The target was a single-stranded DNA-binding protein from Flavobacteriales: MKNKVQLIGYVGQDPEFRNFENEVSRLKCSIATHDRVKNAEGAYEDRTVWHNVVMFNKLASRASKILKRGDLCAIEGSLSYYSYTNTEQQSVNRTDVVARDFAYLGNASAKEPKSVEETA

The starting binder was a nanobody, numbered sequentially here rather than by an antibody scheme: QVQLQESGGGLVQAGGSLRLSCAAAGRTSSIGIVGWFRQAPGKEREFVGTMFLFYGLTYYADSVKGRFIISRDNAKNTVYLQMNSLKPEDTAVYYCAAEDEGIDSDKPYDYWGQGTQVTVSS

Backbone model:
């Protein structure tokens, strides 16, 4: 309860999956959430926020087979903050949602068989 | 660009404990994963456990689960392997290895230490 996040949104790029031996694995993906927000003039705007999501092990393996770019999904997890120095010697700050679970909610752009929706 | 150094190995009687250290030097802020491996004479190197540093998550080989604990000290850029209830079968050279989040590589680990000997006598 102290650190809980739920996201409902669309997968950005196809997820990045990596194995580290002995069933240890990691999946990284981005999720876009869309809100309508009131600006300073009182008008409503669409706002998109991108979230970094990471998953591990069996959850990551399942997600790598199920989630593709453009899919609608739900993510339950917690926030994690870190930074690192990239190869160009720049400080990169990250906020990740470490997922405990996900649910596939469909592809909003398609009402046809799954194989058709996966060809971009 | 990152150097890893294991320490804390030695001779211990069965049932005893040791704590190994993996100290990282250099450009360490991008190290996201540290793994522990071991190699007994005449055998292939085997996985012991892994820690995802940015998330504090740990995973262990079945042979050591419940006996070994990976932890870290952010202030000292050091990851530890606490080895409890040691058995003669745990005798090996222990290595730490690290993944650099800042390197775009297909390999799971970018840096390896030189190893530290652990000998468990019966």
């Amino acid at each position: 309860m102290k650190n809980k996040v739920q996201l409902i949104g669309y997968v950005g790029q196809d997820p990045e999956f990596r194995n580290f031996e002995n069933e240890v694995s990691r999946l990284k993906c981005s999720i876009a959430t869309h809100d309508r927000v009131k600006n300073a003039e009182g008008a409503y705007e669409d706002r998109t926020v991108w979230h970094n999501v990471v998953m591990f092990n069996k959850l990551a393996s399942r997600a790598s087979k199920i989630l593709k770019r453009g899919d609608l999904c739900a993510i339950e997890g917690s926030l994690s903050y870190y930074s690192y120095t990239n190869t160009e010697q720049q400080s990169v700050n990250r906020t990740d949602v470490v997922a405990r679970d996900f649910a596939y909610l469909g592809n909003a752009s398609a009402k046809e068989p799954k194989s058709v929706e996966e060809t971009a | 660009q990152v150097q890893l150094q294991e320490s804390g190995g030695g001779l211990v009687q069965a049932g005893g404990s040791l704590r190994l250290s993996c100290a990282a030097a250099g450009r360490t802020s991008s190290i996201g994963i540290v793994g522990w491996f071991r190699q007994a004479p005449g055998k292939e190197r085997e996985f012991v456990g892994t820690m995802f540093l940015f998330y504090g998550l740990t995973y262990y080989a079945d042979s050591v689960k419940g006996r070994f604990i990976i932890s870290r000290d952010n202030a000292k850029n050091t990851v530890y392997l606490q080895m409890n209830s040691l058995k003669p079968e745990d005798t090996a050279v222990y290595y730490c290895a690290a993944e650099d989040e800042g390197i775009d590589s297909d390999k799971p680990y970018d840096y390896w230490g030189q190893g530290t000997q652990v000998t468990v006598s019966s």

The site lay mostly on the target's strands. Arg18, Arg26 and Lys28 supplied positive charge, Phe20, Val24 and Phe56 offered hydrophobic surface, and Tyr82 and Tyr84 added further aromatic rings. All structures and changes in binding described here were computed, not measured.

The first variant was Glu99Tyr, in CDR3, where the glutamate formed salt bridges with target Arg18 and Arg26. It was predicted to improve binding and became the working design. The tyrosine hydrogen-bonded to Arg18 and lay against both that residue and target Phe20, so the added packing probably outweighed the lost charge pairs.

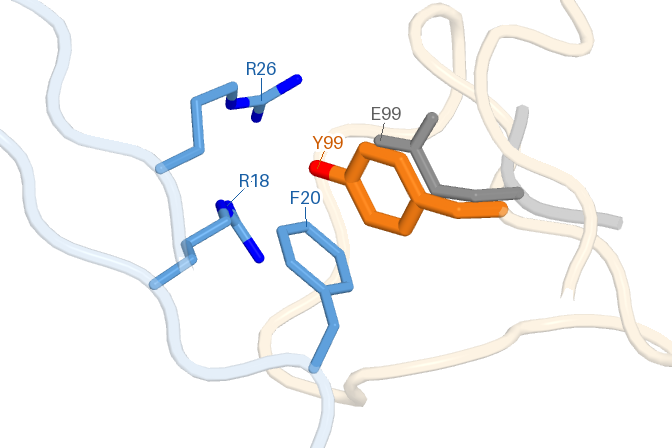
Glu99Tyr, with the old side chain in gray, the new one in orange, and target Arg18, Phe20 and Arg26 in blue. Dashes in these pictures mark polar contacts in a single prediction; the discussion ignores those that don't recur across predictions.

Tyr55His changed a CDR2 residue that touched target Val54, Phe56, Ser80, Tyr82 and Val98 and hydrogen-bonded to Asp96. The modelled interface deteriorated, so Tyr55 stayed. Histidine kept the hydrogen bond but no longer packed against Ser80 or Asp96, suggesting that the smaller ring filled this spot less well.

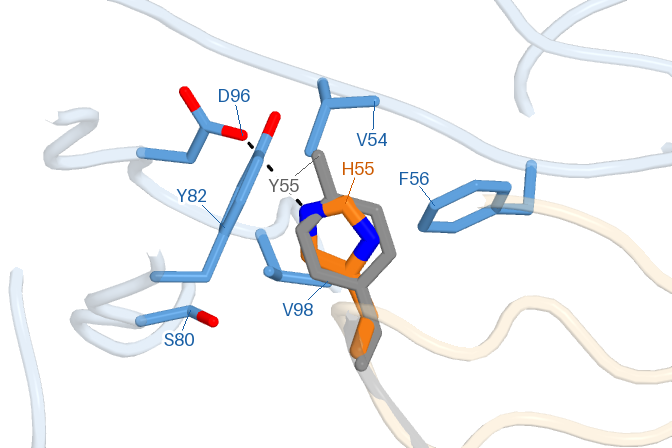
Tyr55His among target Val54, Phe56, Ser80, Tyr82, Asp96 and Val98.

Also in CDR2, Thr50Ile replaced a threonine resting on target Val24. It was computed to be strongly unfavorable and was dropped. Isoleucine reached target Phe20 as well as Val24, but binder Tyr109 lost its packing against Phe20. The extra bulk may have displaced a useful neighbor.

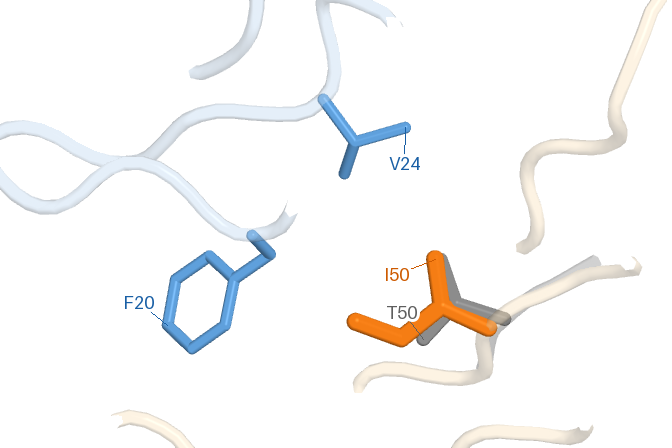
Thr50Ile beside target Phe20 and Val24.

Ile33Val shortened a CDR1 side chain that leaned on target Phe20. This was predicted to be helpful and was carried forward. Valine still met Phe20, and the backbone of binder Lys107 gained a hydrogen bond to target Arg18, although binder Glu101 and Pro108 lost contact with target Tyr84 and Phe20, respectively. A smaller residue perhaps let CDR3 settle differently.

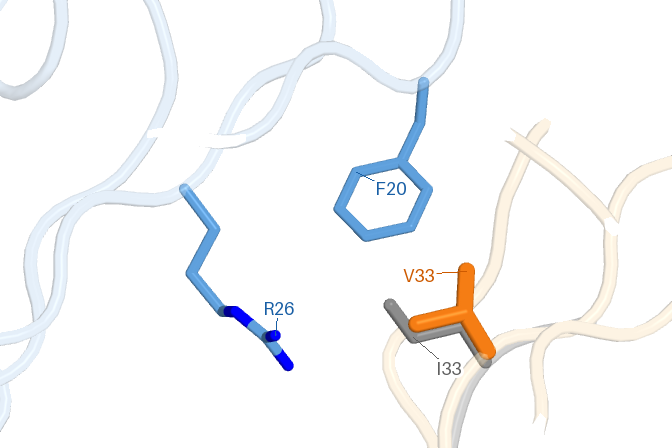
Ile33Val with target Phe20 and Arg26.

The next variant combined Thr58Ala in CDR2 with Gly102Ser, Asp104Gly and Lys107Asn in CDR3. Thr58 and Asp104 had no consistent partner, Gly102 grazed target Thr87, and Lys107 made its backbone bond to target Arg18. The modelled interface improved, and all four entered the working design.

Ala58 remained free and Ser102 still only brushed Thr87. Arg18 lost its bond to binder position 107 but gained one to the Gly104 backbone, along with a salt bridge to Asp106 and packing from Pro108. Elsewhere, binder Phe47 reached target Glu21, while binder Glu101 parted from target Lys28. A closer fit around Arg18 was a plausible cause, but no single replacement could be credited.

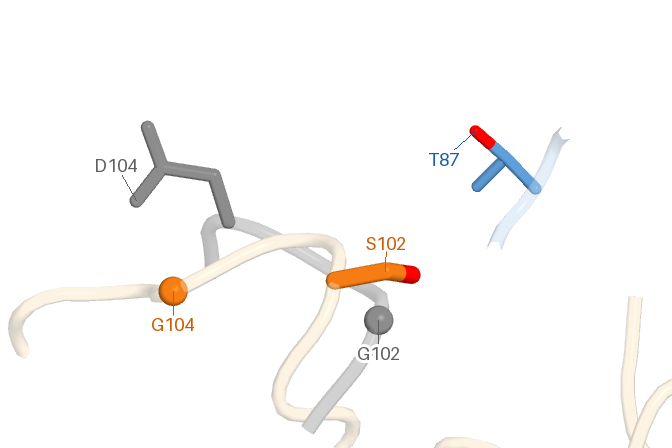
Asp104Gly and Gly102Ser, shown with target Thr87.

Asp106Lys reversed the charge of the CDR3 residue now paired with target Arg18. It was predicted to be harmless but offered no gain, and Asp106 was retained. Lysine lay against Arg18 without a salt bridge, which suggested that the bridge contributed little.

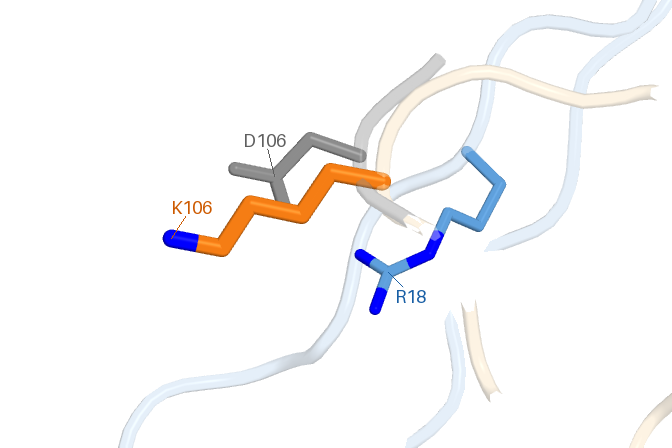
Asp106Lys next to target Arg18.

Tyr59Trp, Glu101Pro, Ser105Arg and Tyr109Arg were tried together. In CDR2, Tyr59 touched target Val24 and Asn57. In CDR3, Glu101 paired with target Arg26, the Ser105 backbone bonded to target Arg18, and Tyr109 held target Phe20 through packing and a hydrogen bond to its backbone. The set was predicted to impair binding severely and was discarded. No reliable binding arrangement emerged, so contacts could not explain the result. Removing an acid and adding two arginines near a basic patch may have contributed.

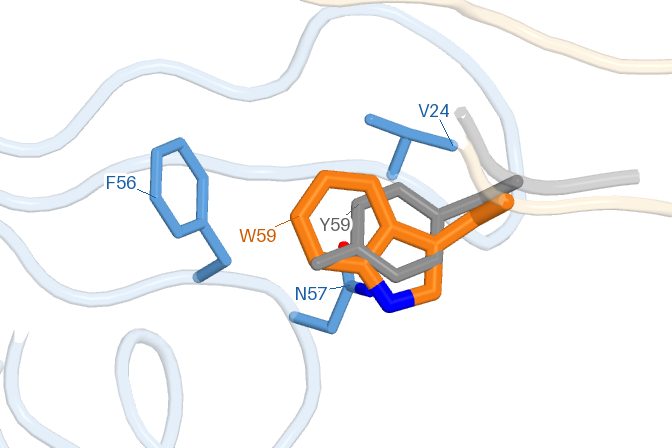
Tyr59Trp with target Val24, Phe56 and Asn57.

Phe54Tyr added a hydroxyl to a CDR2 ring lying against target Tyr82 and Tyr84. Predicted binding was essentially unchanged, and Phe54 stayed. Tyrosine kept both contacts, and its hydroxyl apparently added nothing useful.

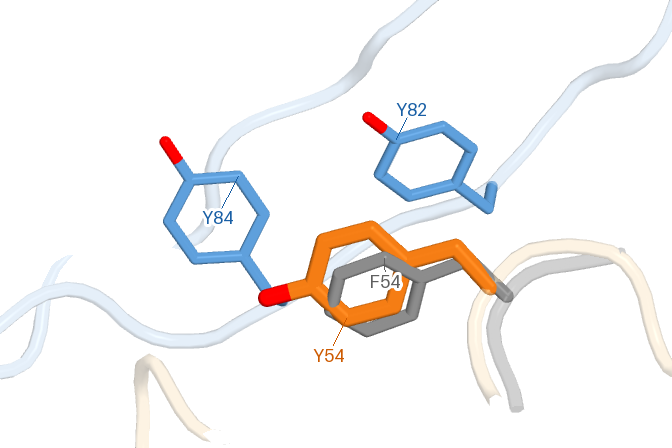
Phe54Tyr alongside target Tyr82 and Tyr84.

Phe54Asn exchanged the same ring, with its two target tyrosine partners, for a small polar side chain. The replacement was computed to be neutral and was not adopted. Asparagine touched only Tyr82, and binder Pro108 came away from target Arg18. An aromatic ring therefore seemed dispensable at position 54.

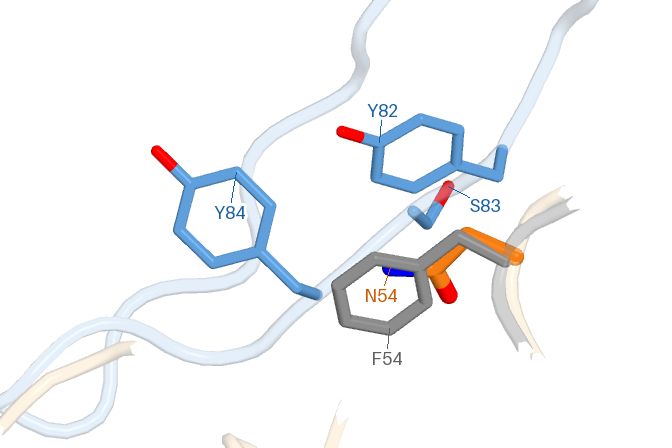
Phe54Asn with target Tyr82, Ser83 and Tyr84.

Back in CDR1, Val33Leu enlarged the residue contacting target Phe20. It was predicted to be harmful, so valine remained. Leucine still touched Phe20, and the binder's Phe54 backbone gained a bond to target Ser80, but binder Pro108 and Tyr109 lost their packing against target Arg18 and Phe20, respectively. Since valine had also outperformed isoleucine, space here was probably limited.

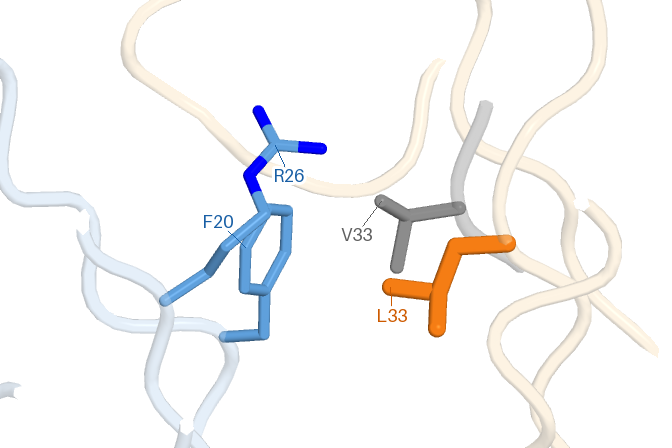
Val33Leu near target Phe20 and Arg26.

Another variant joined Leu57Gly and Tyr59His in CDR2 to Tyr99Leu and Asp106Lys in CDR3. Leu57 covered target Phe56, Tyr59 met target Val24 and Asn57, Tyr99 engaged target Arg18 and Phe20, and Asp106 paired with Arg18. The combination was computed to be unfavorable and was set aside.

Gly57 lost Phe56, His59 kept only Val24, Leu99 touched both partners without a hydrogen bond, and Lys106 scarcely reached Arg18. Gains elsewhere, including a salt bridge from binder Glu101 to target Lys28, apparently failed to compensate. The individual effects could not be separated, though Asp106Lys alone had been neutral.

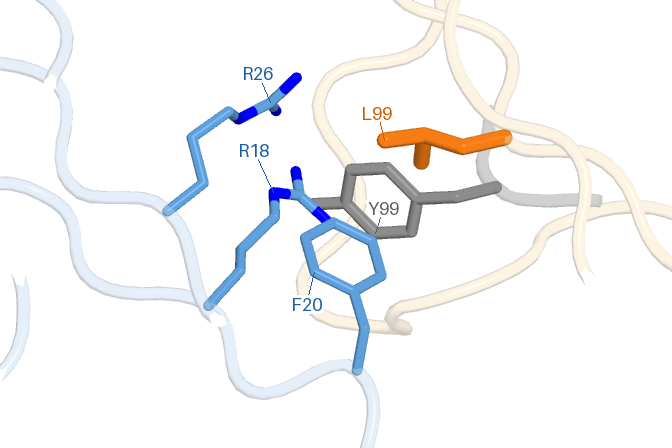
Tyr99Leu with target Arg18, Phe20 and Arg26.

Glu101Gln removed the charge from the CDR3 partner of target Arg26 while preserving its size. The modelled interface deteriorated sharply, and the working design kept glutamate. Glutamine hydrogen-bonded to target Tyr82 instead, while binder Gly104 and Asp106 both lost their links to target Arg18. The charge pair with Arg26 probably helped anchor the whole loop.

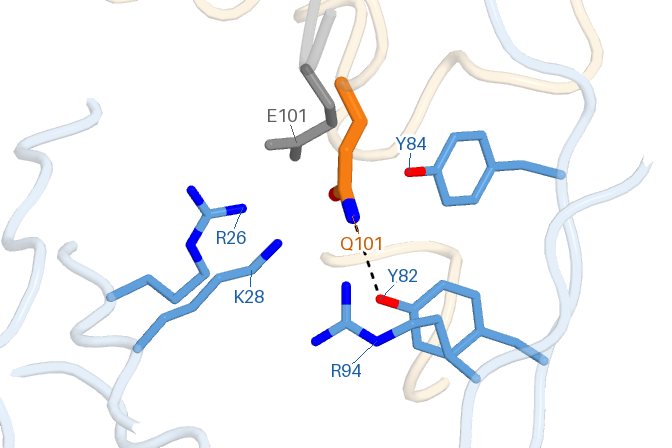
Glu101Gln amid target Arg26, Lys28, Tyr82, Tyr84 and Arg94.

Asp106Tyr put an aromatic ring in place of the acid paired with target Arg18. It made no appreciable difference to predicted binding and was not kept. Tyrosine only skimmed target Phe17 and Arg18, again implying that this salt bridge was optional.

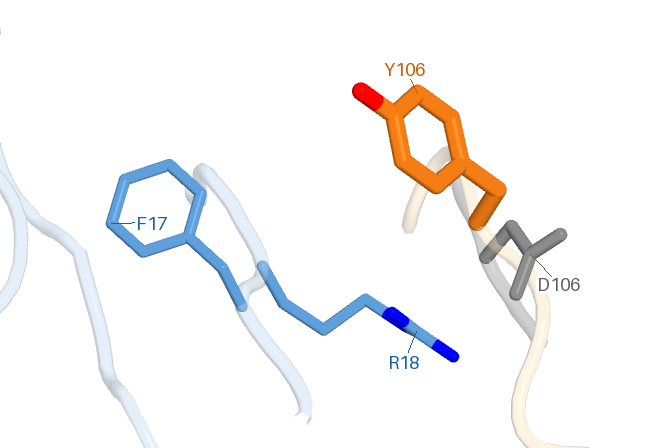
Asp106Tyr beside target Phe17 and Arg18.

Phe54Leu, Tyr55Val, Glu101Trp and Asp106Gln came as one variant. The two CDR2 rings had covered the target surface around Phe56, Tyr82, Tyr84 and Asp96, and the two CDR3 acids had paired with target Arg26 and Arg18. The group was predicted to be very harmful and was rejected. The binder could not be placed with confidence, leaving its new contacts unknown. Earlier single replacements made positions 55 and 101 the likeliest culprits.

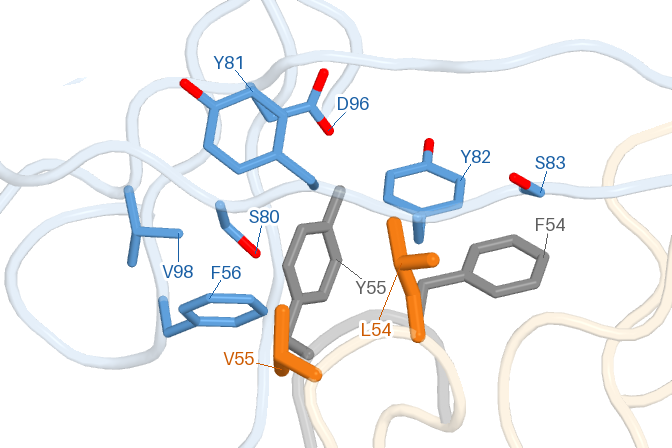
Tyr55Val and Phe54Leu laid onto the working design's pose, with target residues including Phe56, Tyr82, Asp96 and Val98.

Arg27Tyr altered a CDR1 residue in glancing contact with target Gln89. The computed effect was negligible, and Arg27 stayed. Tyrosine found no lasting partner, consistent with a position at the edge of the interface.

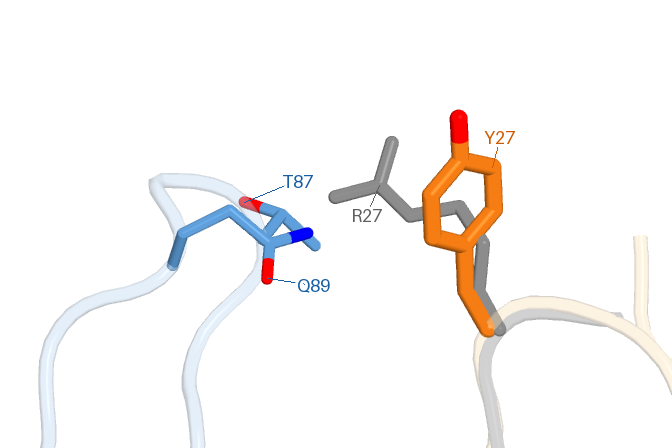
Arg27Tyr with target Thr87 and Gln89.

The best design overall carried Ile33Val, Thr58Ala, Glu99Tyr, Gly102Ser, Asp104Gly and Lys107Asn. It was predicted to bind far better than the starting nanobody, and its interface was modelled with confidence.

Its sequence was: QVQLQESGGGLVQAGGSLRLSCAAAGRTSSIGVVGWFRQAPGKEREFVGTMFLFYGLAYYADSVKGRFIISRDNAKNTVYLQMNSLKPEDTAVYYCAAYDESIGSDNPYDYWGQGTQVTVSS

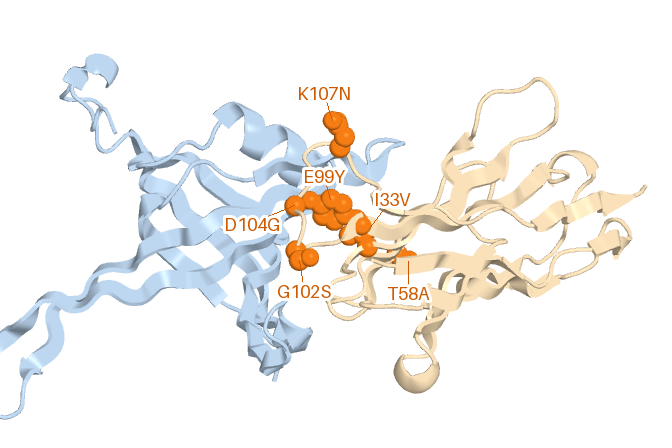
The whole final complex, with the target in pale blue, the binder in pale orange, and side chains that differ from the start as orange spheres.

Taken together, the predictions favored a binder with an acid at position 101 facing target Arg26, a tyrosine at 55 filling the surface around target Phe56 and Asp96, and a tyrosine at 99 spanning target Arg18 and Phe20. They preferred compact side chains, Val33 and Thr50, near target Phe20 and Val24, probably to leave room for binder Tyr109. They also seemed to reward a CDR3 backbone that hydrogen-bonded to Arg18. Binder positions 27, 54 and 106 tolerated every single replacement tried. The changes to avoid, by these predictions, were neutralizing Glu101, shrinking Tyr55, and adding bulk at 33 or 50.